Side chains at the interface of a peptide deformylase minibinder

A phenylalanine on a helix of the target, peptide deformylase from the Patescibacteria group, meets the second helix, third helix and tail of a 64-residue minibinder. Around it lie loops and strands rich in acidic residues. All structures and outcomes here come from a computational model, and none has been tested experimentally.

Target sequence: MAIRKIVTEGDPVLRTRTREIDTSELKGGGLATLVDDMIETMRSAQGVGLAAPQIGEGIRLFVAETPDGPIALANAEIVKRSRKTVRDEEGCLSIPGKFDRVTRAKSVTIRARMISGEPIEFTAHDFFARVIQHEIDHLDGILFVDRLNGPEK

Starting binder sequence: MSKEGERLYYELIDAYEKNPPESETKRSLVKDFTELFKKGKSLNLDLLRRHIEAIKNGEPMPIQ

Computed backbone of the complex, before any changes:
């Protein structure tokens, strides 16, 4: 278990769409060490979410804090967004010192895989919904600064 | 639920009452912890500590 280097804005990996993770990669247990490293890296940097491209790994994987523990999600996709949105402040470990307000859906329904390979589908709200939307953006090469002038400003 | 989790939850509530955050997102997180606390579930102590400090200092909690 090791702290990974967090890459900063300007690194091409942050702007490249990540690849899907094969089921064989999940069920083989090959991601367990990477996930542990990502959680430790996220916590050491006092973040609440971390996407694999932020540590130079071009795969569709992120970790996040939840009120009852950290989670890791592979191949996550938003399958439904609430019409209602919330505008609130975000920052990014890959853009140190910058904070600004971003409009996100209040709720999102997510389809993903646990790193065991098991499918999961759930609806996230408020804080957790914001974290998930932010992290999925990283998987698509999108940074929060791209969204500063959303529908509610 | 651990004794430390219980102590930190009450610390969160005290901080919230003394300096209620304007951020809907920060308020929703307090609500989420409260739901888990009422159910006697284990709390994420790292997130809990981070949120307490954010409320006390008025600092943004980076979504990262």
């Amino acid at each position: 278990m090791a702290i990974r280097k967090i890459v900063t804005e300007g690194d091409p990996v942050l702007r490249t769409r990540t690849r899907e993770i094969d089921t064989s990669e999940l069920k083989g247990g090959g991601l367990a060490t990477l996930v542990d490293d990502m959680i430790e890296t996220m916590r050491s940097a006092q973040g609440v979410g971390l996407a694999a491209p932020q540590i130079g790994e071009g795969i569709r994987l992120f970790v996040a804090e939840t009120p009852d523990g950290p989670i890791a999600l592979a191949n996550a996709e938003i399958v439904k967004r609430s019409r209602k949105t919330v505008r609130d402040e975000e920052g990014c470990l890959s853009i140190p010192g910058k904070f600004d307000r971003v409009t996100r859906a209040k709720s999102v329904t997510i389809r993903a895989r646990m790193i065991s390979g098991e499918p999961i589908e759930f609806t996230a709200h408020d804080f957790f919904a914001r974290v998930i939307q932010h992290e999925i953006d990283h998987l698509d090469g999108i940074l929060f600064v791209d969204r500063l002038n959303g529908p509610e400003k | 639920m651990s004794k430390e989790g219980e102590r930190l939850y009450y610390e969160l509530i005290d901080a919230y009452e003394k300096n209620p955050p304007e951020s809907e997102t920060k308020r929703s997180l307090v609500k989420d912890f409260t739901e888990l606390f009422k159910k006697g579930k284990s709390l994420n102590l790292d997130l809990l500590r981070r949120h307490i400090e954010a409320i006390k200092n008025g600092e943004p909690m980076p979504i990262q």

Each design alters the current lead, meaning the best binder so far, and is compared with it.

We begin with L29A in the binder's second helix, where leucine rests against that phenylalanine, target F127. The predicted binding call is no change, so the starting design remains the current lead. Alanine hardly reaches the ring, while binder L47 and R50 pick up target V48, which may compensate.

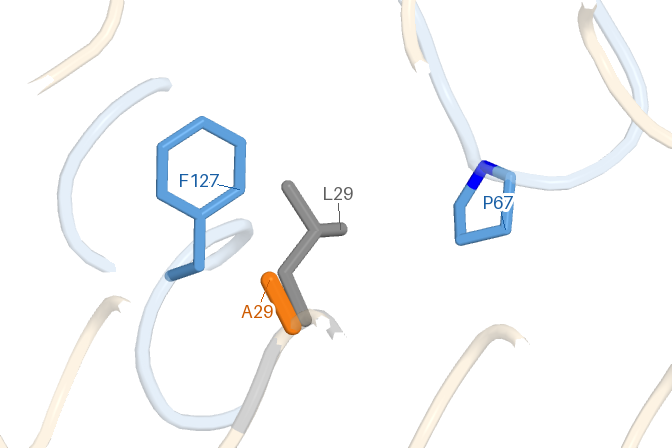
L29A beside target P67 and F127, with the old side chain gray, the new one orange and target residues blue. The close-ups each come from a single predicted structure, whose polar contacts are dashed; only those that persist from model to model count as bonds in the text.

R50G removes an arginine in the third helix that hydrogen bonds to the backbone of target Q46. For this variant, we'd expect binding on par with the current lead's, and it is not kept. Glycine makes no lasting contact, suggesting that the bond is dispensable.

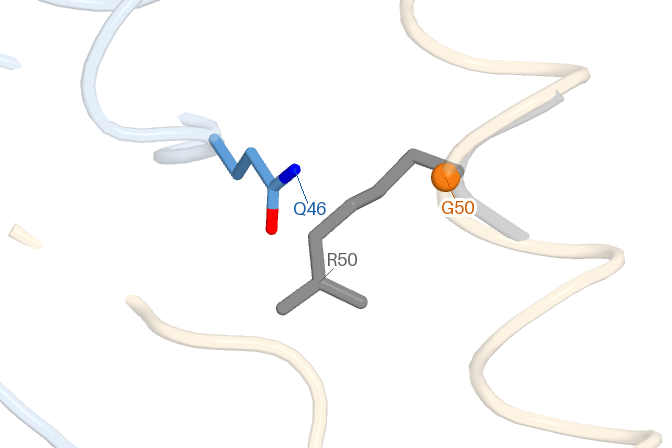
R50G beside target Q46.

Next, N44L comes with D46E. Binder N44, in a loop, hydrogen bonds to target E65 and the backbones of T66 and P67, while binder D46, in the third helix, forms a salt bridge with target R43. Under this pair, predicted affinity moves sharply downward. The binder cannot be placed reliably, so contacts cannot explain the result. Leucine's inability to make side-chain hydrogen bonds is a possible cause, but neither change is isolated.

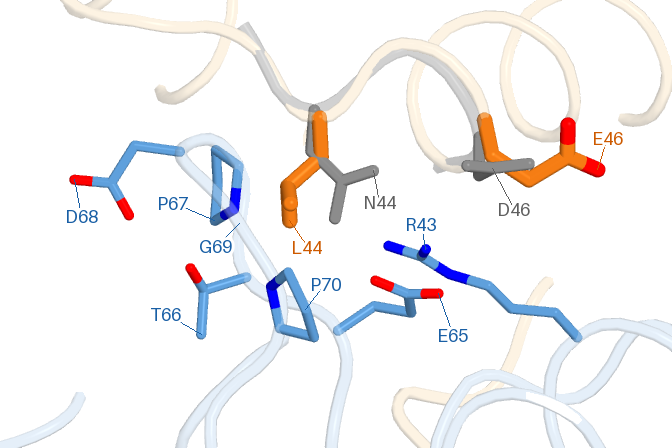
N44L and D46E laid onto the earlier design's pose, near target R43 and E65 through P70.

Another design combines F33I and N44D. Binder F33, in the second helix, touches target P67, and binder N44 lies along target E65 through G69. The way I see it, the pair is a large predicted loss for binding. I33 still touches P67. D44 keeps the backbone bond and pairs with target R43, but loses the bonds to E65 and T66. Placing an acid beside acidic E65 plausibly hurts, though F33I may contribute.

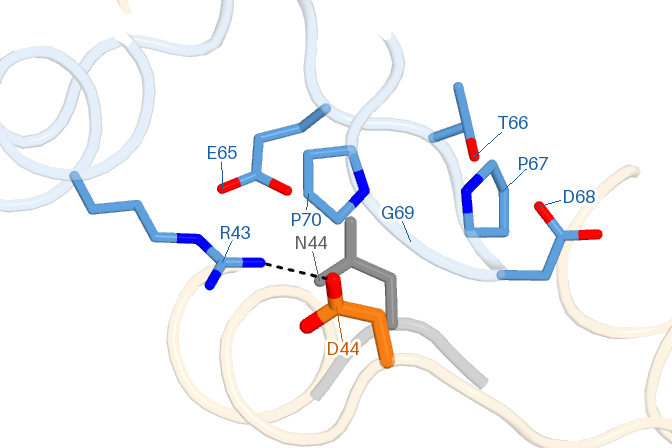
N44D beside target R43 and E65 through P70.

D46Y replaces the aspartate that pairs with target R43. Note that this change improves predicted affinity, and the design becomes the current lead. Tyrosine lies against target R43, Q46 and E65 and hydrogen bonds to the backbone of G47. A broad ring with a polar tip seems to suit this patch better than a short acid.

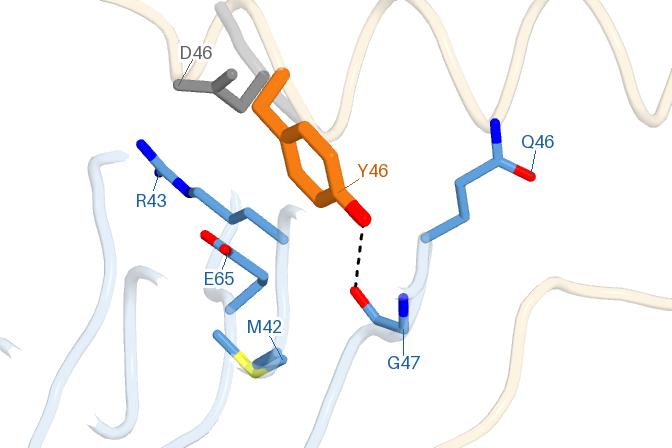
D46Y among target R43, Q46, G47 and E65.

Now take S28A with M61L. The serine, in the second helix, touches target D126, and the methionine, in the tail, touches target F127. Where both changes are made, modelled affinity climbs, and both are carried forward. The partners stay the same, so contacts do not explain the gain. Alanine's preference for helices or leucine's lower flexibility could contribute.

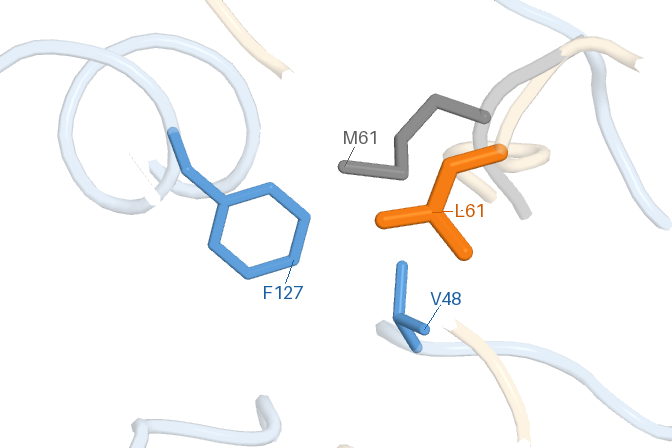
M61L beside target V48 and F127.

D32G removes a side chain in the second helix that leans on target P67. The computed binding call is a loss. Glycine only grazes the proline, and its flexibility may also loosen the helix.

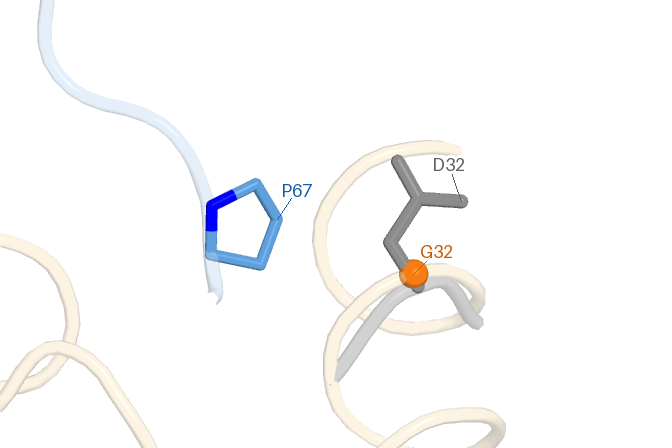
D32G beside target P67.

In the tail, L61G and Q64W replace a leucine touching target F127 and a glutamine touching target C92 and L93. We'd expect this variant to bind about as well as the current lead, which stays. Glycine gives up F127. Tryptophan spreads across target V48, G49, R130 and V131, with hydrogen bonds to E90, H134 and the L93 backbone. A gain may be cancelling a loss, but the pair cannot establish that.

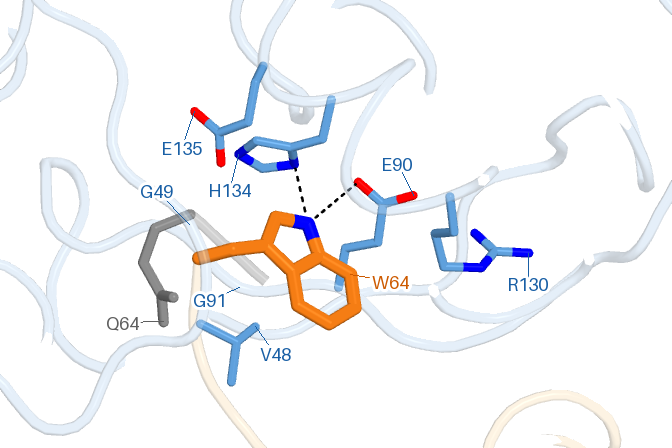
Q64W among target V48, G49, E90, R130 and H134.

N44F and I63N alter the asparagine bonded to target E65 through P67 and a tail isoleucine nestled against target E90, R130, V131 and H134. Under these changes, computed affinity moves far downward. No trustworthy pose emerges. Losing polar bonds in the loop, losing nonpolar packing in the tail, or both could be responsible.

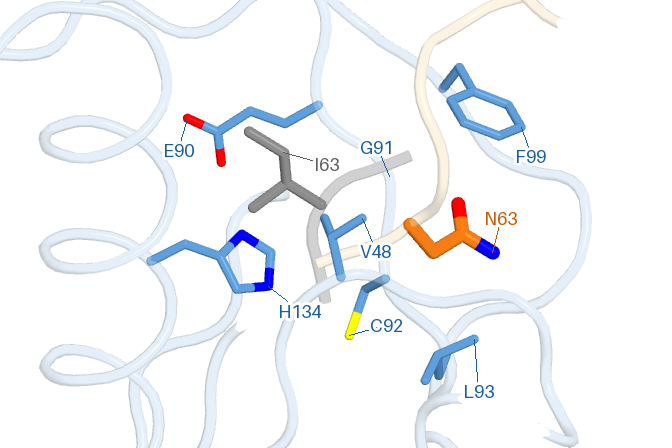
I63N with target E90, G91, F99 and H134.

E24Q neutralizes a glutamate in the second helix that touches target V86, forms a salt bridge with K106 and sits near acidic D126. As I read the prediction, this is a non-event for binding, and E24 stays. Glutamine keeps the V86 contact. Losing an attraction and a repulsion together may leave the balance even.

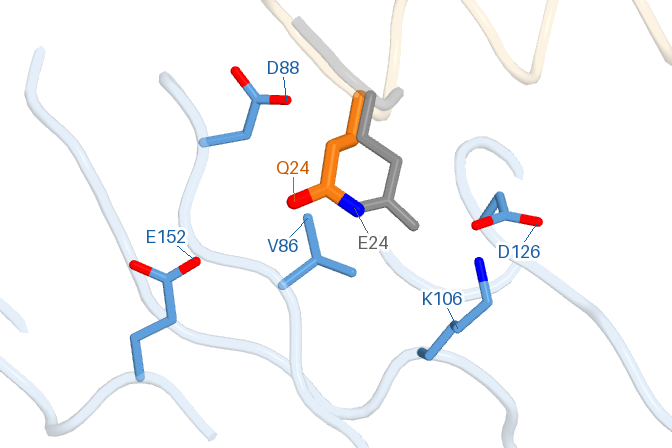
E24Q near target V86, D88, K106 and D126.

Y46R replaces the tyrosine that covers target R43 and E65 and bonds to the G47 backbone. Note that this weakens predicted affinity. Arginine retains only R43, setting positive charge against positive charge. That repulsion and the lost ring contacts probably account for the decline.

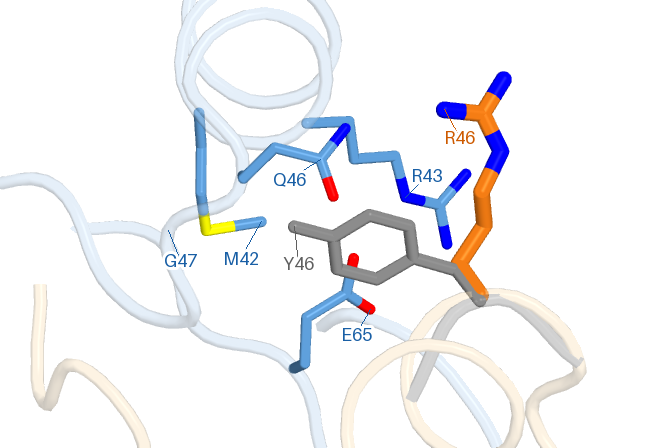
Y46R among target R43, Q46, G47 and E65.

I63P changes the tail isoleucine that touches target E90, R130, V131 and H134 and shares a backbone hydrogen bond with G91. Where it is made, predicted affinity climbs, giving a new current lead. Proline sits against target G91, C92, L93 and F99, and its backbone bonds to that of V48. Binder P62 gains target G47 and V48, and binder Q64 gains target E90. Adjacent prolines may stiffen the tail in a shape that fits between these loops.

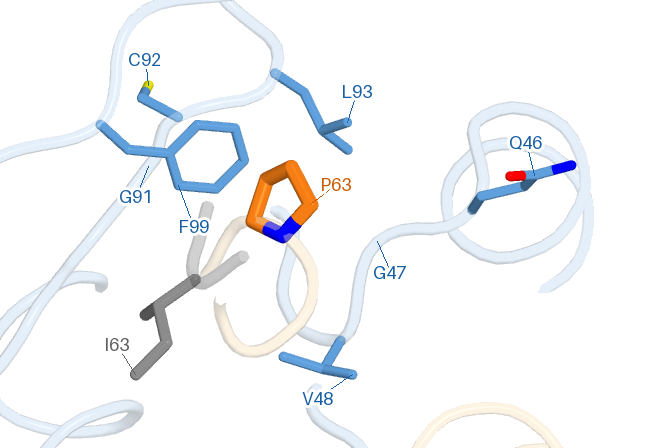
I63P among target V48, G91, C92, L93 and F99.

E24Y comes with Q64L. The glutamate pairs with target K106, while the glutamine now touches target E90, V131 and H134 and bonds to G91. The predicted binding call is no change, and neither is kept. Tyrosine hydrogen bonds to target K106 and D126. Leucine keeps the backbone bond to G91 but loses the side-chain one. Both positions appear tolerant, although opposing effects could cancel.

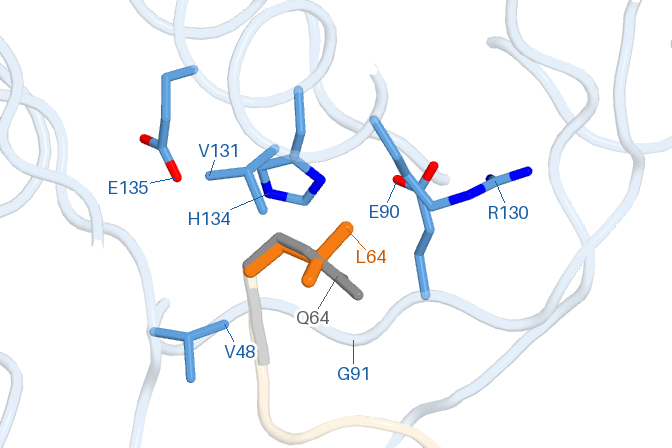
Q64L among target E90, G91, R130 and H134.

P62G replaces the tail proline lying against target G47 and V48. For this variant, we'd expect weaker binding than the current lead's. Glycine merely brushes target V48 and E89, and the backbone bond of binder P63 switches from target V48 to G91. A more flexible tail probably holds its position less well.

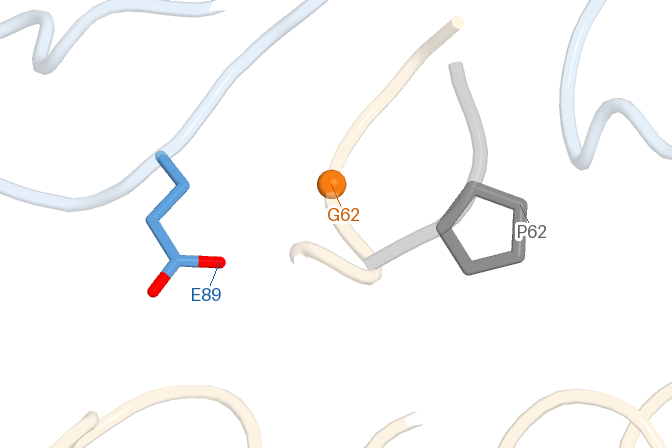
P62G near target E89, with the old binder laid onto the new pose.

S23D and N44Y alter a loop serine that hydrogen bonds to target D88 and the asparagine bonded to target E65 through P67. The way I see it, this is a heavy loss for predicted binding. There is no dependable pose to inspect. Aspartate might repel D88, and tyrosine might not fit where asparagine does, but their effects cannot be separated.

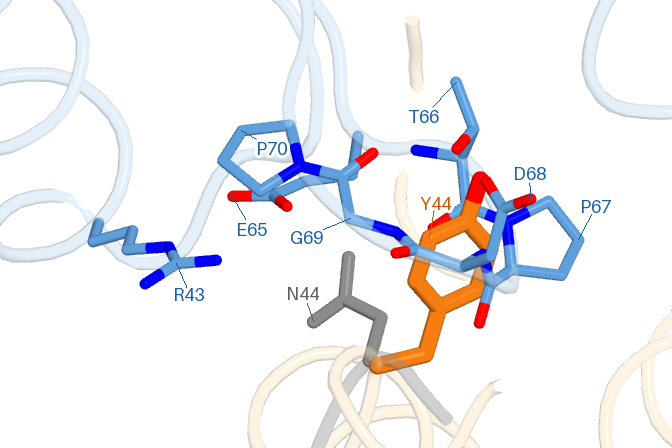
N44Y laid onto the earlier design's pose, near target R43 and E65 through P70.

L36V shortens a leucine in the second helix that rests on target P67 and D68. Where it is made, modelled affinity is preserved, and the current lead stays. Valine reaches the same residues, so a smaller nonpolar side chain seems sufficient.

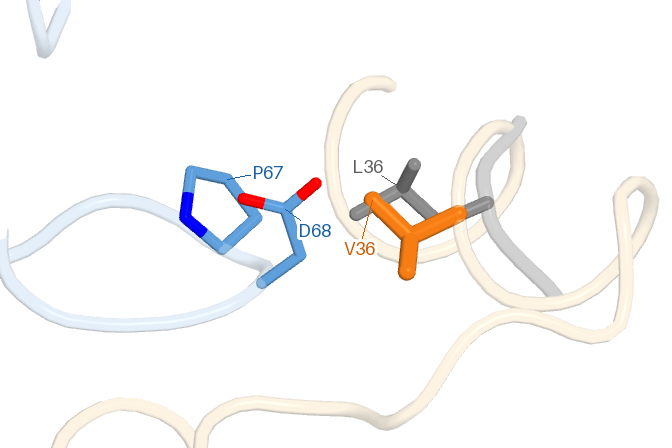
L36V beside target P67 and D68.

The best design overall carries S28A, D46Y, M61L and I63P. It is predicted to bind far better than the start, with a confidently modelled interface.

Its sequence: MSKEGERLYYELIDAYEKNPPESETKRALVKDFTELFKKGKSLNLYLLRRHIEAIKNGEPLPPQ

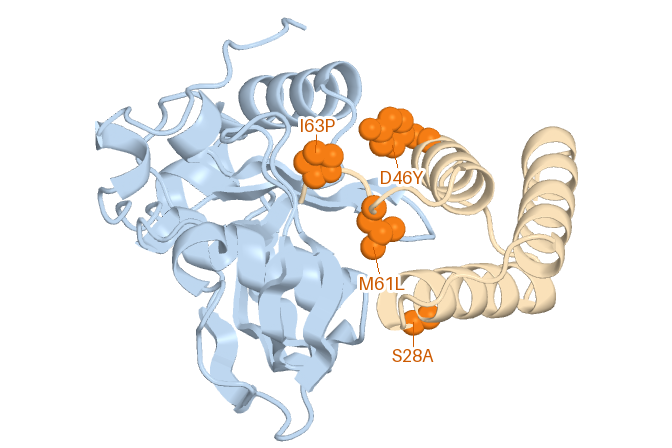
The whole final complex, with the target pale blue, the binder pale orange and side chains that differ from the start as orange spheres.

Against this target, the predictions favor tyrosine at binder position 46, covering target R43 and E65, over aspartate or arginine. They favor prolines at binder 62 and 63, between the target loops bearing V48 and G91, and they favor binder A28 and L61 as a pair. Binder 44 appears to need a small, neutral hydrogen-bonding side chain: every design replacing its asparagine fares far worse, although each also carries another change.

Nonpolar binder side chains cover target F127 and P67, with room for smaller ones at binder 29 and 36, while binder 24, 50 and 64 appear permissive. The predictions argue against glycine at binder 32 or 62 and positive charge at binder 46, and, less certainly, against acidic or bulky nonpolar residues at binder 44.